The nanobody covers a surface of β-strands and neighboring loops on its target, a putative phage head-tail adaptor from Leuconostoc. All structures here are modeled, and every binding effect is a prediction drawn from them, not a measurement.

Target sequence: MFNVKPSNFNHIVYFGEVGSQMGEDGIERDTFIPKFSAKFSPKSRSMTQQYSIFGTELQDTILIVIRHNKSVKRGLVVKMPNGRAYDIADISSDEQNIYITYDIITLKLNDKIEIGD

Starting binder sequence: QLQLQESGPGLVKPSETLSLTCTVSGGSISSGFSNWGWIRQPPGKGLEWIGDIDRFGTSIYNPSLENRVTISVDTSKNQFSLKLSSVTAADTAVYYCARFHRISQYDPRLLVRGQGTLVTVSS

Structure prediction before any mutation:
């Protein structure tokens, strides 16, 4: 067996920008334009954490962890492996590990962005 | 239609580096969200995934090989490559370049494969 060994960072996410494209129906739609990729690890919230965000603007957000990447900034759009686009709601750095620094990215679903190939 | 063609030496001496190139035709590495990579089949054994890389240079390797493997992509030539260092007779295999789709870290699904090239490691 040679499956990819489970590791914290064997998922791939794409970061990019939004461009406008005219659809076949004549309506302009925001379209994802990938610029770079990174490996990430999913991060779950505890039930207590999930309850604390219920009813807030963060209730439908998800968390991912990446190794620190200075190219990841607010304003970028994110394509997750499920094929859907997300906005970056927050970037939080964990600088306690002196050898490896990780960023926690809070993602909010954006249904108005088309994933184009 | 998309085609992948392996090229490189068929004989490599022990302790040297195995180096292969895959040329892609009928499609482009520089678009979409596919990964490009390598599998091998040692004589009398099953297929072994080596690793794959996306168009931006983000790679995932088989943990058993990761200390010895480098996969690179050259989108301007529509090619990608394999280097496997410090080879031994255990690295003798048919090597295939391939197009993969990744849904998760555990599922590099093979979409398209080349015809394969035998590489023999021998003195």
């Amino acid at each position: 067996m040679f499956n990819v060994k489970p590791s914290n960072f064997n998922h791939i996410v794409y970061f990019g920008e939004v461009g406008s494209q005219m659809g076949e129906d004549g309506i302009e739609r925001d379209t994802f334009i990938p610029k770079f990729s990174a490996k990430f690890s999913p991060k779950s919230r505890s039930m207590t954490q999930q309850y604390s965000i219920f009813g807030t603007e963060l209730q439908d957000t998800i968390l991912i962890v990446i190794r620190h990447n200075k190219s990841v900034k607010r304003g970028l759009v994110v394509k997750m492996p499920n094929g859907r686009a997300y906005d970056i709601a927050d970037i939080s750095s964990d600088e306690q590990n002196i050898y490896i620094t990780y960023d926690i990215i809070t993602l909010k679903l954006n249904d108005k962005i088309e994933i184009g190939d | 239609q998309l085609q992948l063609q392996e090229s490189g030496p068929g004989l490599v001496k022990p302790s040297e580096t195995l180096s292969l190139t895959c040329t892609v035709s009928g499609g482009s590495i520089s678009s979409g969200f596919s990964n490009w990579g390598w599998i091998r089949q040692p004589p009398g054994k099953g297929l072994e995934w080596i690793g794959d890389i996306d168009r931006f240079g983000t790679s995932i390797y088989n943990p058993s090989l990761e200390n010895r493997v480098t996969i690179s992509v050259d989108t301007s030539k529509n090619q990608f490559s394999l280097k496997l260092s410090s080879v031994t007779a255990a690295d003798t295999a048919v090597y295939y370049c391939a197009r993969f789709h990744r849904i998760s870290q555990y599922d590099p699904r093979l979409l398209v494969r080349g015809q394969g090239t035998l590489v023999t490691v021998s003195s």

Numbering is sequential along each chain. Initially, the binder's CDR2 lies against target Ile12, Tyr14 and the stretch from Pro34 to Lys39, with further contacts from CDR1, CDR3 and the framework. Each variant is built from and compared with the parent, the best design so far.

Were the binder to take on p.Ile60Phe in CDR2, the predicted result would be improved binding. Phenylalanine keeps isoleucine's packing against target Asn10 and Ile12 and also reaches Lys39, while binder Asp54 gains contact with target Ile12. The larger ring probably covers this surface more fully. The change is carried forward.

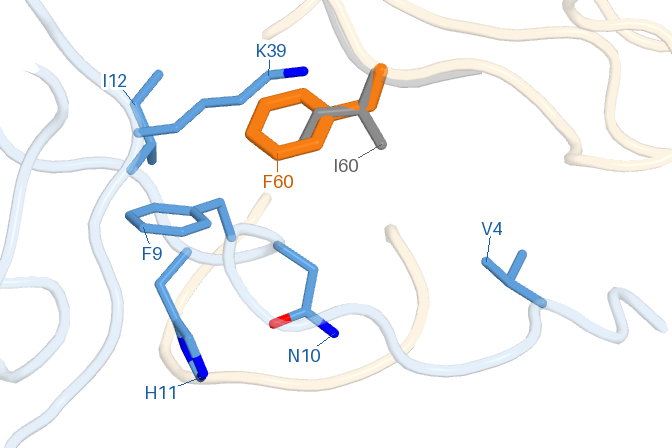
Binder p.Ile60Phe, with the old side chain gray, the new one orange, and target residues including Asn10, Ile12 and Lys39 blue. Here and below, any dashes link polar atoms that lie close in one sampled model; the description keeps to bonds found in a majority of the models.

In the p.Gly32Glu variant, the binder's modeled hold is far weaker. Gly32 in CDR1 only grazes target Asp117, and the glutamate variant cannot be placed reliably. Crowding or charge repulsion could be responsible.

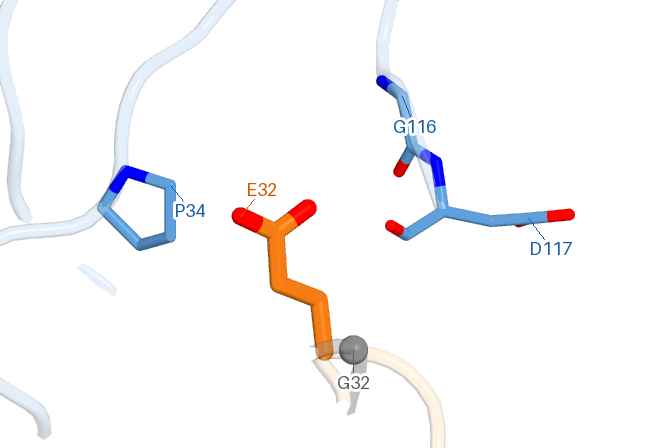
Binder p.Gly32Glu, overlaid on the parent's pose, with target Pro34, Gly116 and Asp117.

Against the target, p.Phe33His is predicted to perform far worse than the parent. Phe33 in CDR1 rests against target Tyr14, Phe32, Pro34, Lys79, Ile115 and Asp117, whereas histidine yields no dependable complex. A smaller, more polar ring probably suits this largely hydrophobic patch poorly.

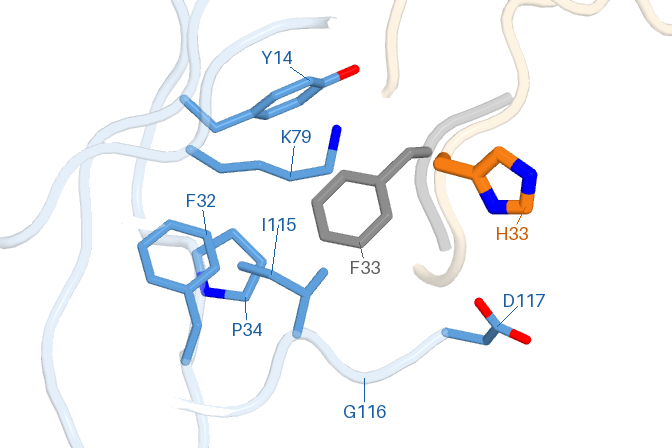
Binder p.Phe33His, overlaid on the parent's pose, with target Tyr14, Phe32, Pro34 and Ile115.

Adding p.Gly32Ala should make binding much weaker in the model. Glycine's light contact with target Asp117 again gives way to an uncertain pose. Since even a methyl group is costly, limited space or a backbone shape requiring glycine explains this position better than charge does.

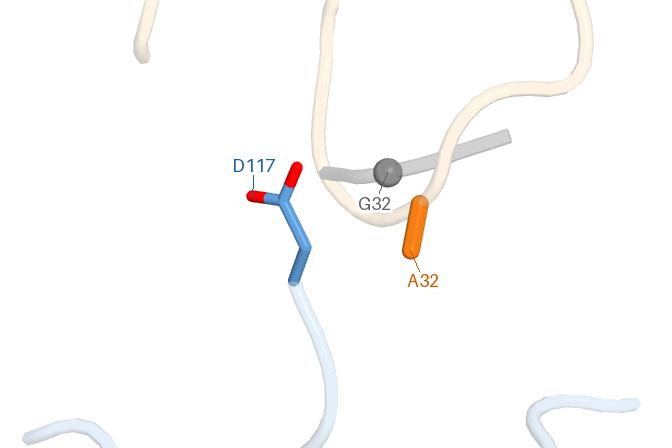
Binder p.Gly32Ala beside target Asp117.

Given p.Asp54Phe and p.Leu110Met together, the model expects greatly diminished binding. In the parent, Asp54 in CDR2 contacts target Ile12 and hydrogen-bonds to Ser37, while binder Leu110 in CDR3 has no consistent partner. The variant has no reliable pose. Phenylalanine's inability to make that hydrogen bond is a plausible cause, although neither change is isolated.

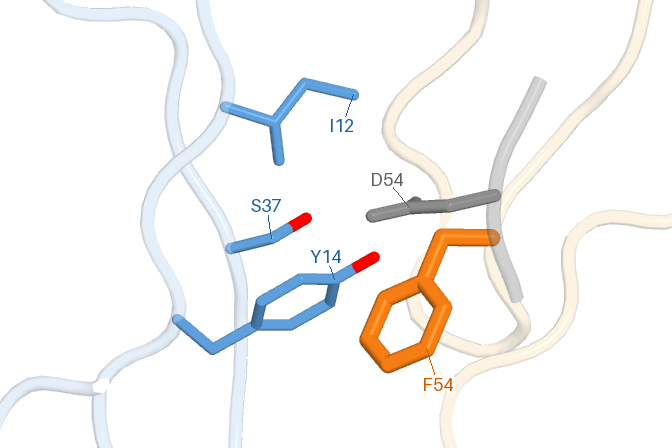
Binder p.Asp54Phe with target Ile12, Tyr14 and Ser37.

Were the binder to take on p.Leu110Tyr, the predicted result would be reduced binding. Neither side chain steadily touches the target, so the contacts do not explain the loss.

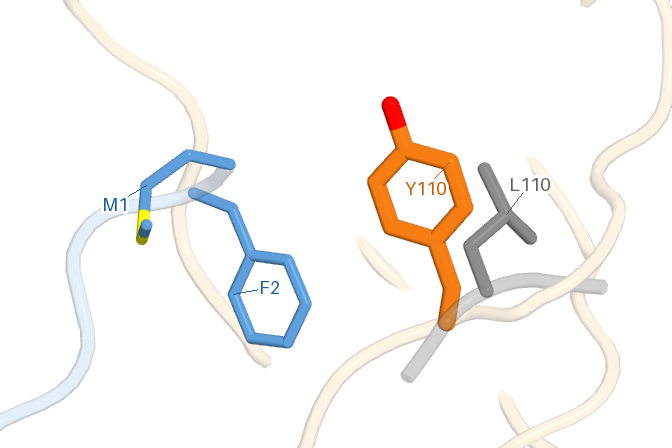
Binder p.Leu110Tyr with target Met1 and Phe2.

In the p.Gln105Leu variant, the binder's computed hold is about the same. The parent's Gln105 in CDR3 only brushes target His11, whereas leucine packs against it and forms a backbone hydrogen bond. These contacts bring no clear benefit, and the parent stays.

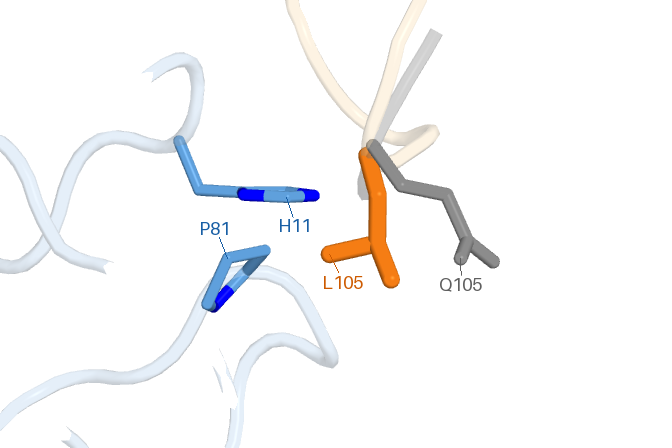
Binder p.Gln105Leu with target His11 and Pro81.

The p.Arg55Tyr variant is predicted to perform far worse than the parent. Arg55 in CDR2 makes only marginal contact with target Pro34, yet tyrosine leaves the binder without a dependable placement. That contact alone does not account for so large an effect.

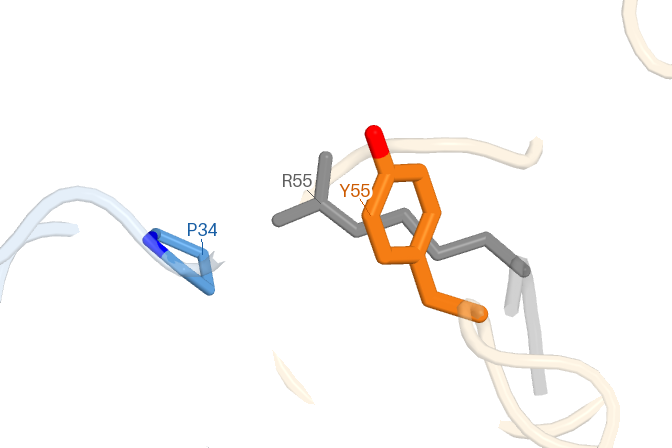
Binder p.Arg55Tyr, overlaid on the parent's pose, with target Pro34.

Adding p.Gln105Lys is expected to make binding much weaker. Glutamine lightly touches target His11, and with lysine no convincing complex emerges. Because leucine is tolerated, the positive charge is the likelier problem, perhaps through repulsion from target Lys5.

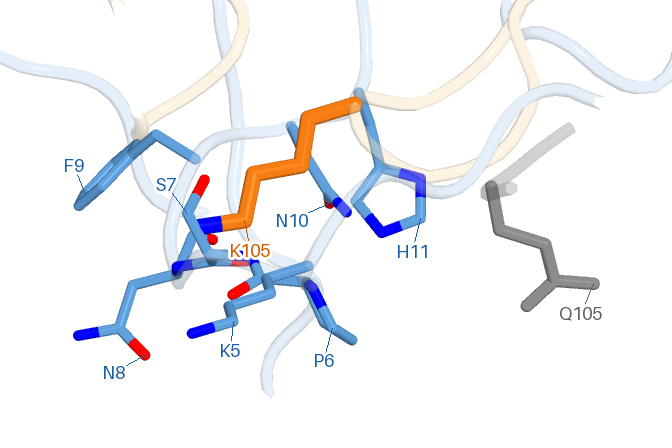
Binder p.Gln105Lys, overlaid on the parent's pose, with target Lys5 through His11.

Given p.Asp54Phe and p.Phe56Asp, the model expects sharply diminished binding. The parent's Phe56 in CDR2 lies across target Tyr14 and Pro34 through Ser37, and its Asp54 hydrogen-bonds to that serine. The swap gives no reliable pose and probably disrupts both interactions, although their shares of the loss cannot be separated.

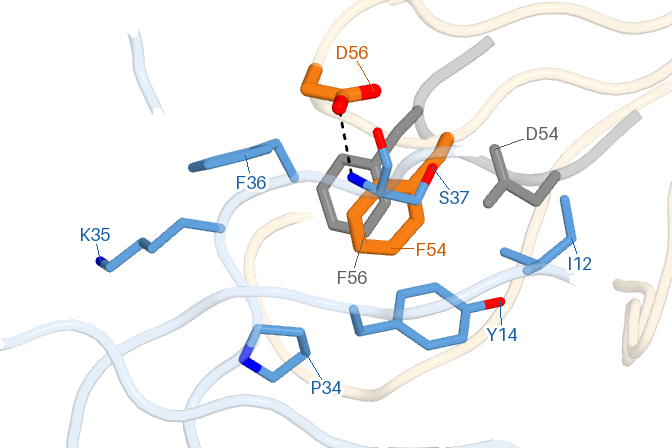
Binder p.Asp54Phe and p.Phe56Asp with target Ile12, Tyr14 and Pro34 through Ser37.

Were the binder to take on p.Ile103Thr in CDR3, predicted binding would improve. Isoleucine skims target Pro81, and threonine skims both Pro81 and His11. The contacts differ little, but a polar side chain may suit this lightly engaged position better. The new parent carries p.Ile60Phe and p.Ile103Thr.

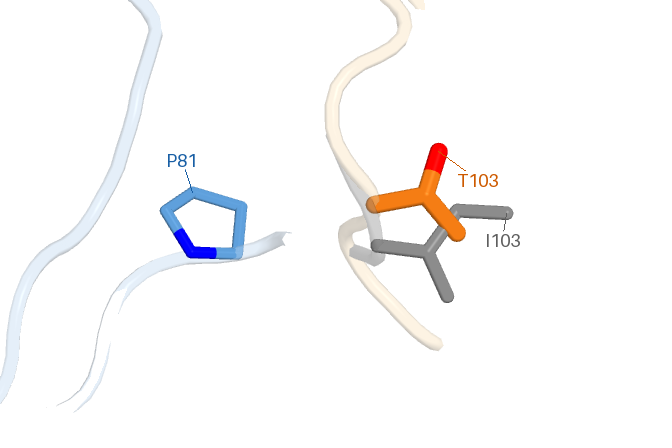
Binder p.Ile103Thr beside target Pro81.

In the p.Thr103Pro variant, the modeled hold is far weaker. Proline retains the faint contact with target Pro81 but not with His11. Its rigid ring and missing amide hydrogen may prevent CDR3 from adopting a suitable backbone arrangement.

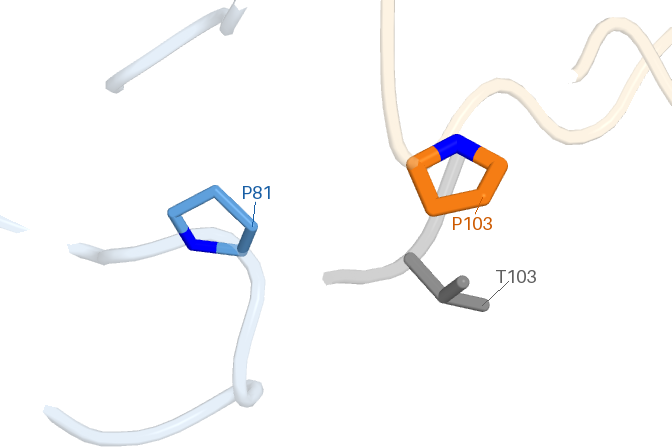
Binder p.Thr103Pro beside target Pro81.

Against the target, p.Thr103Glu is predicted to perform about on par with the parent. Like threonine, glutamate grazes target His11 and Pro81, suggesting that a longer side chain is acceptable if polar. Threonine is retained.

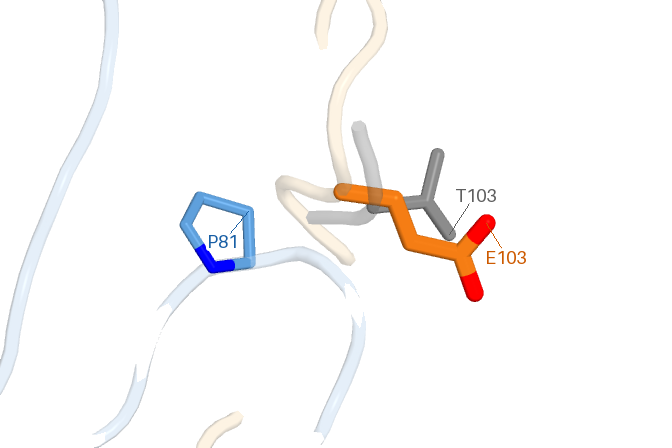
Binder p.Thr103Glu beside target Pro81.

Adding p.Thr103Phe should make modeled binding weaker. The light contacts with target His11 and Pro81 disappear at this position. Elsewhere, binder Gln105 gains packing against target His11, but binder Tyr106 loses its packing against target Asn10. The bulky ring may shift the loop.

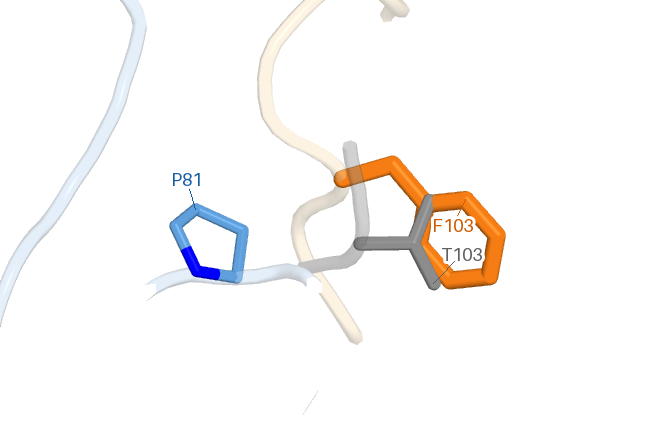
Binder p.Thr103Phe with target Pro81.

Given p.Phe56Val and p.Ser104Thr, the model expects greatly diminished binding. The parent's Phe56 covers target Tyr14 and Pro34 through Ser37, while its Ser104 in CDR3 only brushes target His11, Pro81 and Asn82. The variant cannot be positioned with confidence. Lost aromatic packing seems the likelier cause, but neither change is tested alone.

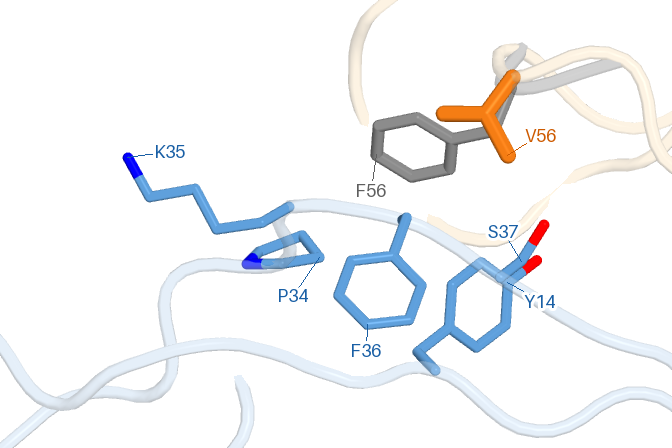
Binder p.Phe56Val, overlaid on the parent's pose, with target Tyr14 and Pro34 through Ser37.

Were the binder to take on p.Thr103Met, predicted binding would decline. Methionine still grazes target Pro81 but no longer His11, and binder Tyr106 again loses its packing against target Asn10. Together with isoleucine and phenylalanine, this suggests that hydrophobic side chains suit the position less well than polar ones.

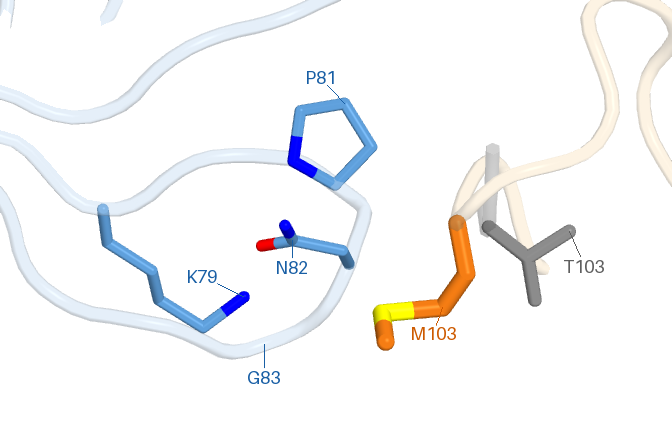
Binder p.Thr103Met with target Lys79, Pro81, Asn82 and Gly83.

In the p.Asp54Arg variant, the computed hold is far weaker. Aspartate fits against target Ile12 and hydrogen-bonds to Ser37, whereas arginine gives no trustworthy pose. Like phenylalanine, it may be too large to preserve that arrangement.

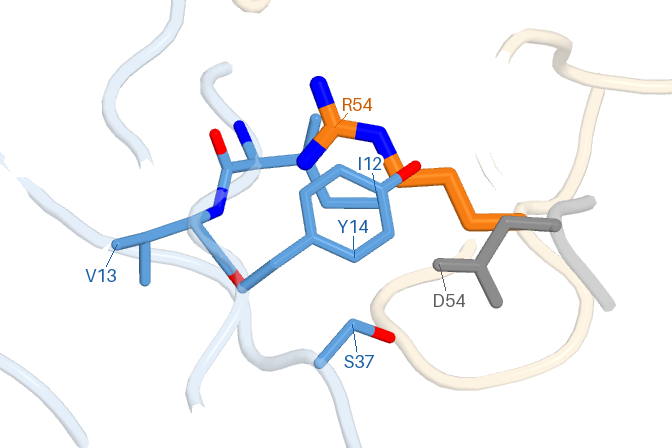
Binder p.Asp54Arg, overlaid on the parent's pose, with target Ile12, Tyr14 and Ser37.

The variant combining p.Asn35Phe and p.Gln105Tyr is predicted to perform better than the parent. In CDR1, Asn35 only skims target Ile12 and Tyr14, whereas phenylalanine packs against Ile12. In CDR3, Tyr105 replaces a faint contact with target His11 with packing and a backbone-to-backbone hydrogen bond to target Asn10.

Binder Thr103 also gains a backbone-to-backbone hydrogen bond to target Ile12 and packing against Pro81. Binder Ser104 settles against target His11, while binder Asp54 loses its packing against target Ile12. CDR3 appears to pair more closely with the target strand, though neither change can be credited alone. Both are kept.

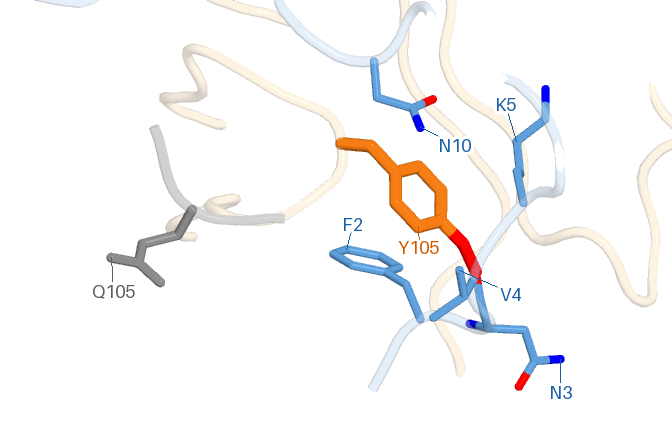
Binder p.Gln105Tyr, with the parent overlaid on the new pose, near target Phe2 through Lys5 and Asn10.

The best design overall carries p.Asn35Phe, p.Ile60Phe, p.Ile103Thr and p.Gln105Tyr. It is predicted to bind far better than the starting binder, and its interface is modeled with confidence.

Final binder sequence: QLQLQESGPGLVKPSETLSLTCTVSGGSISSGFSFWGWIRQPPGKGLEWIGDIDRFGTSFYNPSLENRVTISVDTSKNQFSLKLSSVTAADTAVYYCARFHRTSYYDPRLLVRGQGTLVTVSS

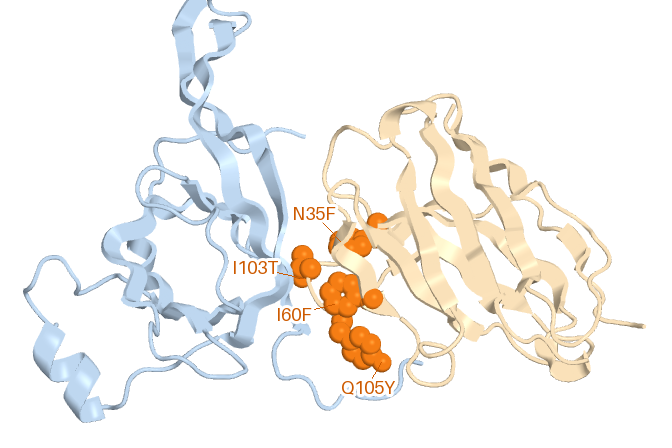
The final complex, with the target pale blue, the binder pale orange, and side chains that differ from the start as orange spheres.

The predictions favor a binder with aromatic side chains on the target's strand surface. Binder Phe33 covers the hydrophobic patch around target Tyr14 and Phe32, and binder Phe56 spans target Pro34 through Ser37. Binder Phe35, Trp49 and Phe60 meet target Ile12, Phe2 and Lys39, respectively. Short polar residues complete the fit, with binder Asp54 and Thr58 hydrogen-bonding to target Ser37 and binder Ser59 making a backbone hydrogen bond to target Lys39.

In CDR3, they favor backbone pairing with target Asn10 and Ile12, a polar residue at binder position 103, and an uncharged one at 105, with tyrosine supported only alongside Phe35. Within the binder, they argue against replacing Gly32, shrinking the aromatic anchors, or adding bulk at 54. They also disfavor proline or large hydrophobic residues at 103, lysine at 105, and tyrosine at 55 or 110.